# Shaping a minibinder against a CHY-type domain protein

The starting design is a helical minibinder of 69 residues that rests its second and third helices against a CHY-type domain-containing protein from Bacillales.

Target sequence: MRKFRERDVIAIKFYCCQTYFPCVYCHEEHGCGKHAVWPKERFYERAVLCGVCQTELTIEQYMTGDYHCPHCNAAFNPGCQLHAHYYFEV

Starting binder: QRKKIKILRKAGFSPKEIRFILTMIKQYKILRKKPSSRRHARKAANIIYATLRNKKGSRAREILEELLQ

In silico complex, binder last:
Amino acid sequence: MRKFRERDVIAIKFYCCQTYFPCVYCHEEHGCGKHAVWPKERFYERAVLCGVCQTELTIEQYMTGDYHCPHCNAAFNPGCQLHAHYYFEV
Amino acid sequence: QRKKIKILRKAGFSPKEIRFILTMIKQYKILRKKPSSRRHARKAANIIYATLRNKKGSRAREILEELLQ
Repeated sequence: MRKFRERDVIAIKFYCCQTYFPCVYCHEEHGCGKHAVWPKERFYERAVLCGVCQTELTIEQYMTGDYHCPHCNAAFNPGCQLHAHYYFEV
Repeated sequence: QRKKIKILRKAGFSPKEIRFILTMIKQYKILRKKPSSRRHARKAANIIYATLRNKKGSRAREILEELLQ
């Protein structure tokens, strides 16, 4: 691995299988084979992992954040929130 | 798998942290086997590297290469 994408550092826990994956494509490739998003009433649950500090964030913390980890201030790729509808009810 | 746990324990990671790292390593190995998913394996490696870099600094790359053999 020659280059690392410094902002591609989060994993998402998928509602359908309660398992962390690096992205939706990883889940489609070898995940549970189901499609279920987190319902809004469960956004208080931890489902976003900051890979830098290993802190689990709630969905609400992630969705209302400013593209940074609230614990270690690591920058996240803003593009991940553009795809929030893959993981979370919007 | 026991070898990876020993490496990570020696690096100072907690049992919870080791569990997450092992999960990402498993996903990396599965994804890298197929040409169509090899690009996505990089995302798993990025997460592992970020975790290692934060704890071990300059030694992170050496440890990553050992873990991903």

On binder helix 2, F20, M24 and Q27 cover target Y20, F21 and P22. The following loop meets target E29 and H30. Helix 3 sets binder I47 against target V9, I10, A11 and P22, then runs past target G51 and V52.

All structures, and all verdicts on whether an edit helps, harms or leaves binding alone, are computed rather than measured. Each variant is made from the reference, the best design so far, and its edits carry forward only if it is superior.

## Helix 3, helix 2 and the loop between them

The first variant, N54K, is predicted to impair binding. On helix 3, binder N54 hydrogen-bonds to the backbone of target V52, whereas lysine only lies against that residue. Losing the bond with no new contact in return may explain the result.

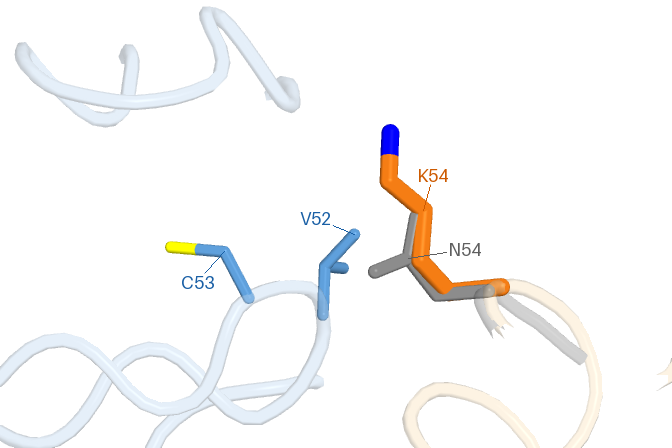
Binder edit N54K beside target V52 and C53, with the old side chain gray, the new one orange and target residues blue. Dashes in these pictures mark polar contacts in a single prediction; only those that persist from model to model count as bonds in the text.

Combining Q27K with I47L makes the modelled interaction much weaker. In the reference, binder Q27 hydrogen-bonds to the backbone of target Y20, and binder I47 fits the largely nonpolar patch around target V9. The variant cannot be placed reliably, so the effects of the new charge and the altered branching remain unresolved.

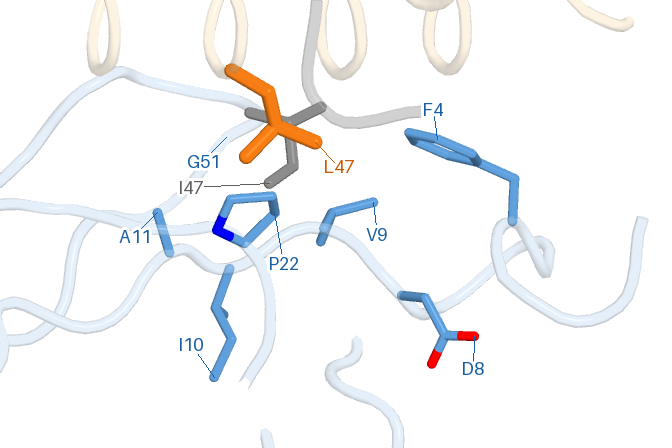
Binder edit I47L with target F4, D8, V9, I10, A11, P22 and G51.

The loop edit I30V leaves the score about level. Valine is one carbon smaller than isoleucine but still reaches target H30, which suggests that the extra carbon contributes little. A new salt bridge between binder R53 and target E6 brings no net advantage.

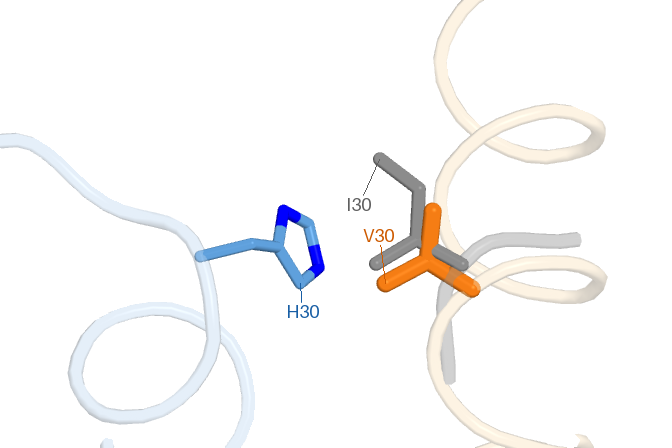
Binder edit I30V beside target H30.

A variant carrying L31D and N46L is far inferior by the score. In the reference, binder L31 lies against target C26, E29 and H30, while binder N46 on helix 3 only grazes the region around target R5. Aspartate may be repelled by target E29, but without a dependable model of the complex neither edit can be singled out.

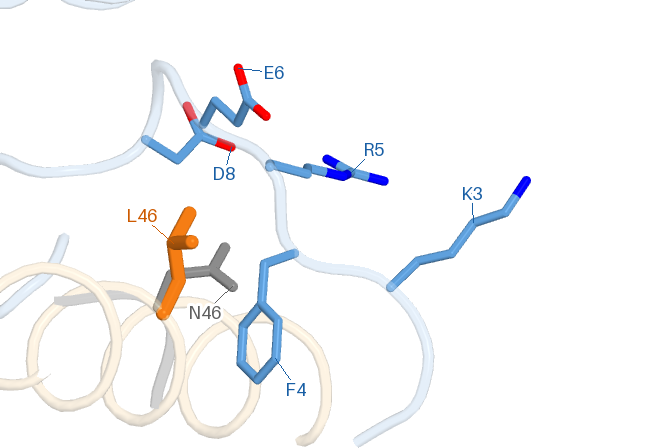
Binder edit N46L, overlaid on the reference pose, with target K3, F4, R5, E6 and D8.

Together, T23Q and T51A are predicted to improve binding, and this variant becomes the reference. Binder position 23 on helix 2 only brushes target Y20, before and after. On helix 3, alanine gives up threonine's side-chain hydrogen bonds to target G51 and Q54 but keeps the bond between its own backbone and that of target G51. Binder Q27 also gains contact with target P22. The smaller residue may let the helices settle better, although neither edit is tested alone.

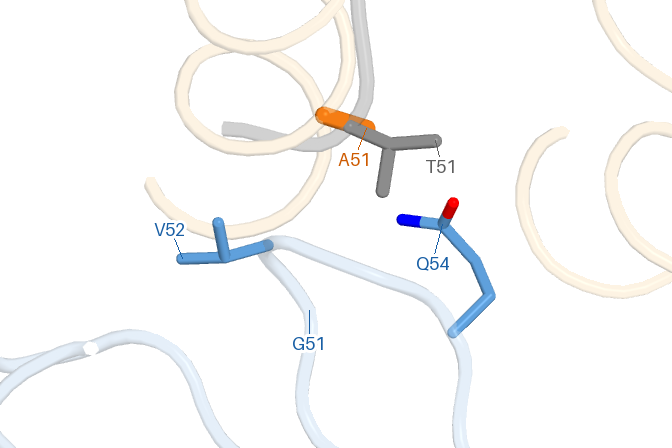
Binder edit T51A with target G51, V52 and Q54.

## The target's N-terminal loop

With N46M, the modelled interaction gets weaker. In the new reference, binder N46 hydrogen-bonds to the backbone of target R5. Methionine lacks the amide for that bond and leans on target F4 instead, suggesting that this exposed backbone prefers a polar partner.

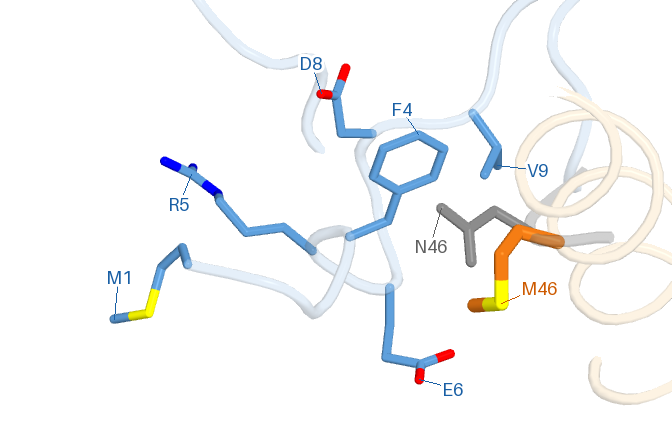
Binder edit N46M with target M1, F4, R5, E6, D8 and V9.

The pair N46E and N54V is predicted to impair binding severely. Both edits remove asparagines that bond to the target backbone, at R5 and V52 respectively. Neither a charged glutamate nor a valine side chain can donate a hydrogen bond, a plausible cause, though the variant's placement is too uncertain to confirm it.

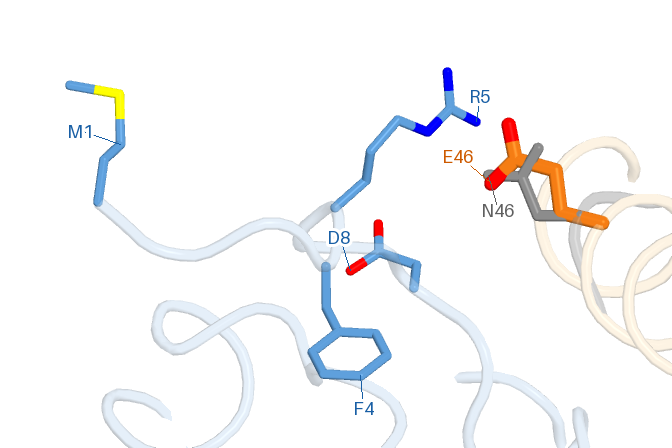
Binder edit N46E with target M1, F4, R5 and D8.

## The surface around target P22

Q27Y with K43N produces little change in predicted binding. The tyrosine keeps contact with target F21 and P22, trading a hydrogen bond to target H30 for packing against target C26. On helix 3, binder K43 only skims target D8 and P22, whereas asparagine settles against target P22 and C23. Gains and losses may cancel.

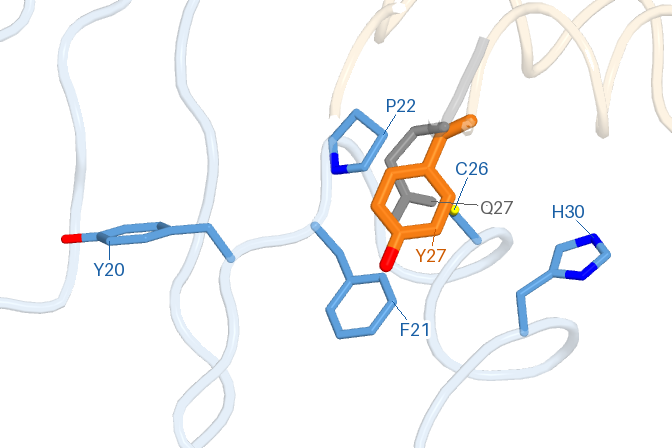
Binder edit Q27Y with target Y20, F21, P22, C26 and H30.

By the score, K43I with R61K is inferior. Isoleucine also meets target P22 and C23, but has no polar group to offer the nearby backbone. On helix 4, binder R61 rests on target F4, while the shorter lysine hardly reaches even target M1. Either change could account for the decline.

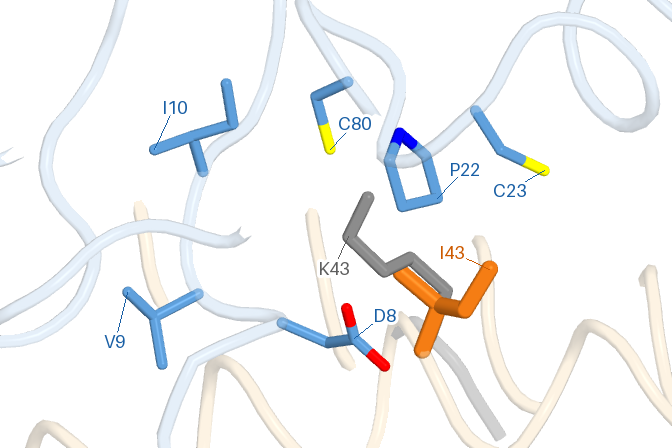
Binder edit K43I with target D8, V9, I10, P22, C23 and C80.

When L31E accompanies I47L, the modelled interaction gets weaker. Glutamate keeps contact with target C26 and H30 but loses target E29, consistent with repulsion between like charges. Leucine retains target V9, I10 and P22 but misses target A11, so isoleucine's shape may suit the patch better. The two effects are not separated.

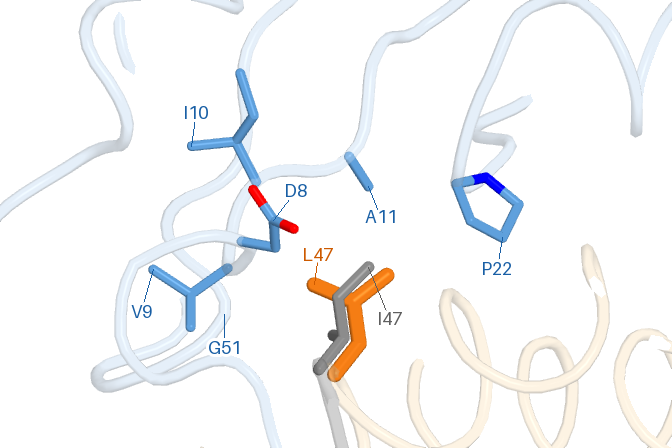
Binder edit I47L with target D8, V9, I10, A11, P22 and G51.

## Helix 2 against target Q54

E17D scores about the same as the reference. The shorter acid still touches target Q54, and binder F20 loses its own contact with that residue at no evident net cost.

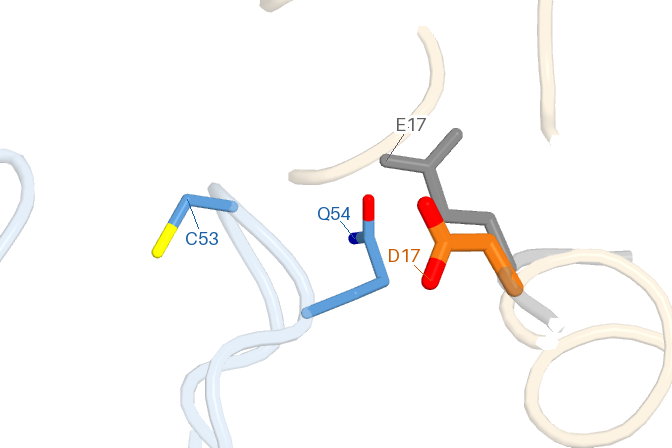
Binder edit E17D beside target C53 and Q54.

E17R with K43H is predicted to impair binding greatly. Arginine adds a hydrogen bond to the backbone of target Q54 and a salt bridge to target E56. Histidine replaces lysine's glancing contact with bonds to the backbone of target I10 and P22. Although binder Q27 loses its packing on target H30, the contacts do not explain so large a decline.

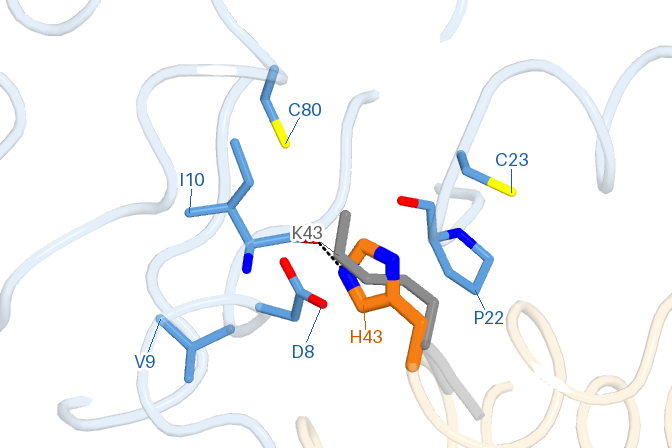
Binder edit K43H with target D8, V9, I10, P22, C23 and C80.

The single edit F20P is superior by the score and enters the reference. Proline keeps phenylalanine's contacts with target L49 and Q54 but gives up target Y20 and E56. Binder I21 now reaches target Q54, and binder Q23 and N46 gain hydrogen bonds to the backbone of target Y20 and D8, respectively. Binder K16 loses both a salt bridge to target E56 and an unfavorable approach to target R46. Proline usually strains a helix, but removing the bulky ring here may allow closer seating.

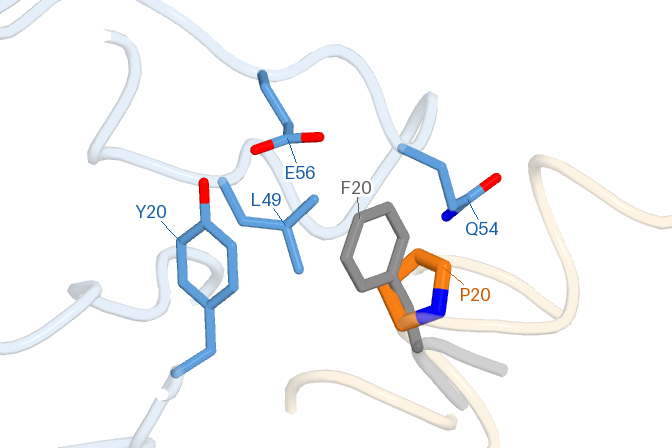
Binder edit F20P with target Y20, L49, Q54 and E56.

## Along helix 3 and its neighbors

Predicted binding is essentially unchanged by S37N. Both small polar residues lie against target E29, and a new salt bridge between binder K43 and target D8 yields no clear benefit.

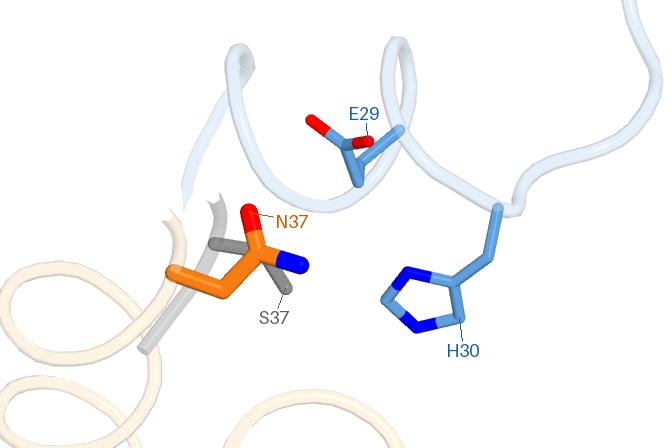
Binder edit S37N beside target E29 and H30.

H40I with K43W makes the modelled interaction far weaker. In the reference, binder H40 rests on target Y25, and binder K43 now hydrogen-bonds to the backbone of target P22. No trustworthy arrangement emerges for the variant. Tryptophan may crowd the site, or the loss of histidine may matter.

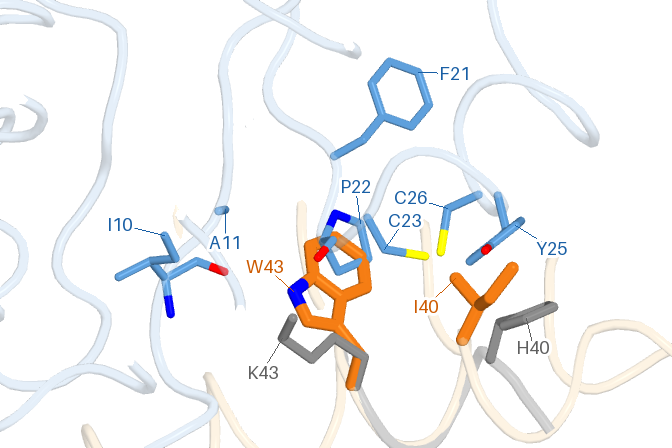
Binder edits K43W and H40I, overlaid on the reference pose, with target I10, A11, F21, P22, C23, Y25 and C26.

L31P with N54R is predicted to improve binding, and both edits carry forward. Proline abandons leucine's contacts with target C26 and H30, but target E29 gains a salt bridge from binder R32 and a hydrogen bond from binder S37, perhaps because the loop is reshaped. Arginine, like lysine earlier, loses the hydrogen bond to target V52, yet it extends its packing to target C53. The gain belongs to the pair.

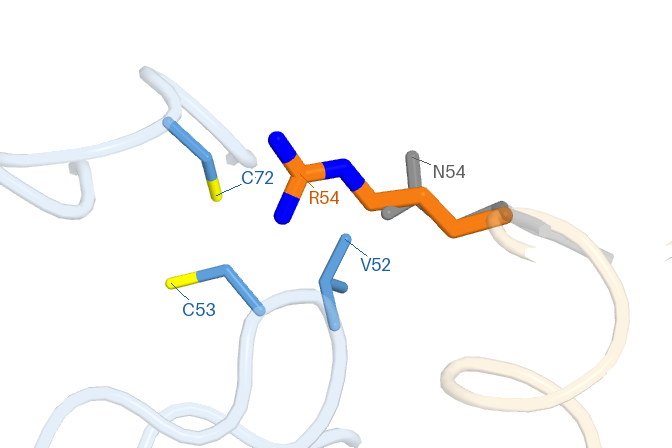
Binder edit N54R with target V52, C53 and C72.

The variant with R53K and E65K is inferior by the score. Binder R53 lies against target F4, which lysine scarcely touches, while binder position 65 on helix 4 makes no lasting target contact either way. Arginine's flat end group suits aromatic rings, so its loss is the likelier cause, though this is not isolated.

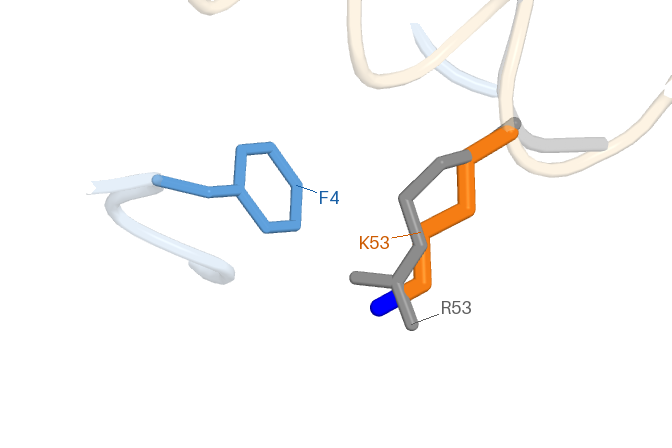
Binder edit R53K beside target F4.

## The interface as a whole

The best design carries F20P, T23Q, L31P, T51A and N54R. It is far superior to the start by the score, and its interface is predicted with confidence.

Final binder: QRKKIKILRKAGFSPKEIRPILQMIKQYKIPRKKPSSRRHARKAANIIYAALRRKKGSRAREILEELLQ

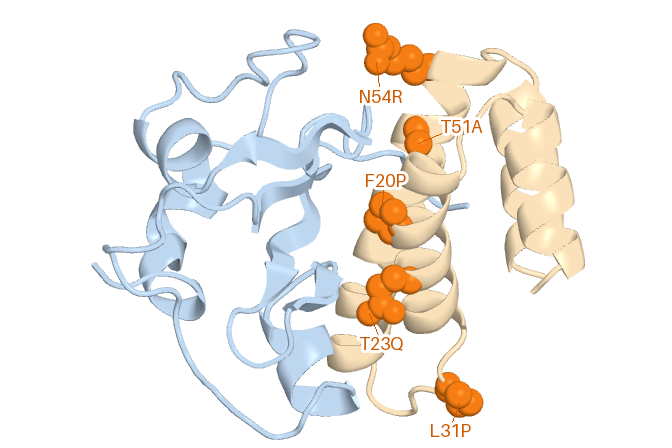
The final complex, with the target pale blue, the binder pale orange and side chains that differ from the start as orange spheres.

The predictions favor a nonpolar center, with binder M24 and I47 covering target A11, P22 and their neighbors, surrounded by hydrogen bonds to the target backbone. Binder Q23, K43 and N46 supply these bonds, as does the backbone of binder A51. Single edits support asparagine over methionine at binder position 46 and proline over phenylalanine at 20.

Paired edits, which are less conclusive, favor a binder with alanine at 51, isoleucine at 47, proline at 31 beside the salt-bridging R32, and arginines at 53, 54 and 61. They argue against acids at 31, leucine or glutamate at 46, and hydrophobic or ring-bearing residues at 43. Lysine at 54 is disfavored on its own, while conservative changes at 17, 30 and 37 matter little. Overall, the predictions appear to favor a well-seated pair of helices over added contacts at any one side chain.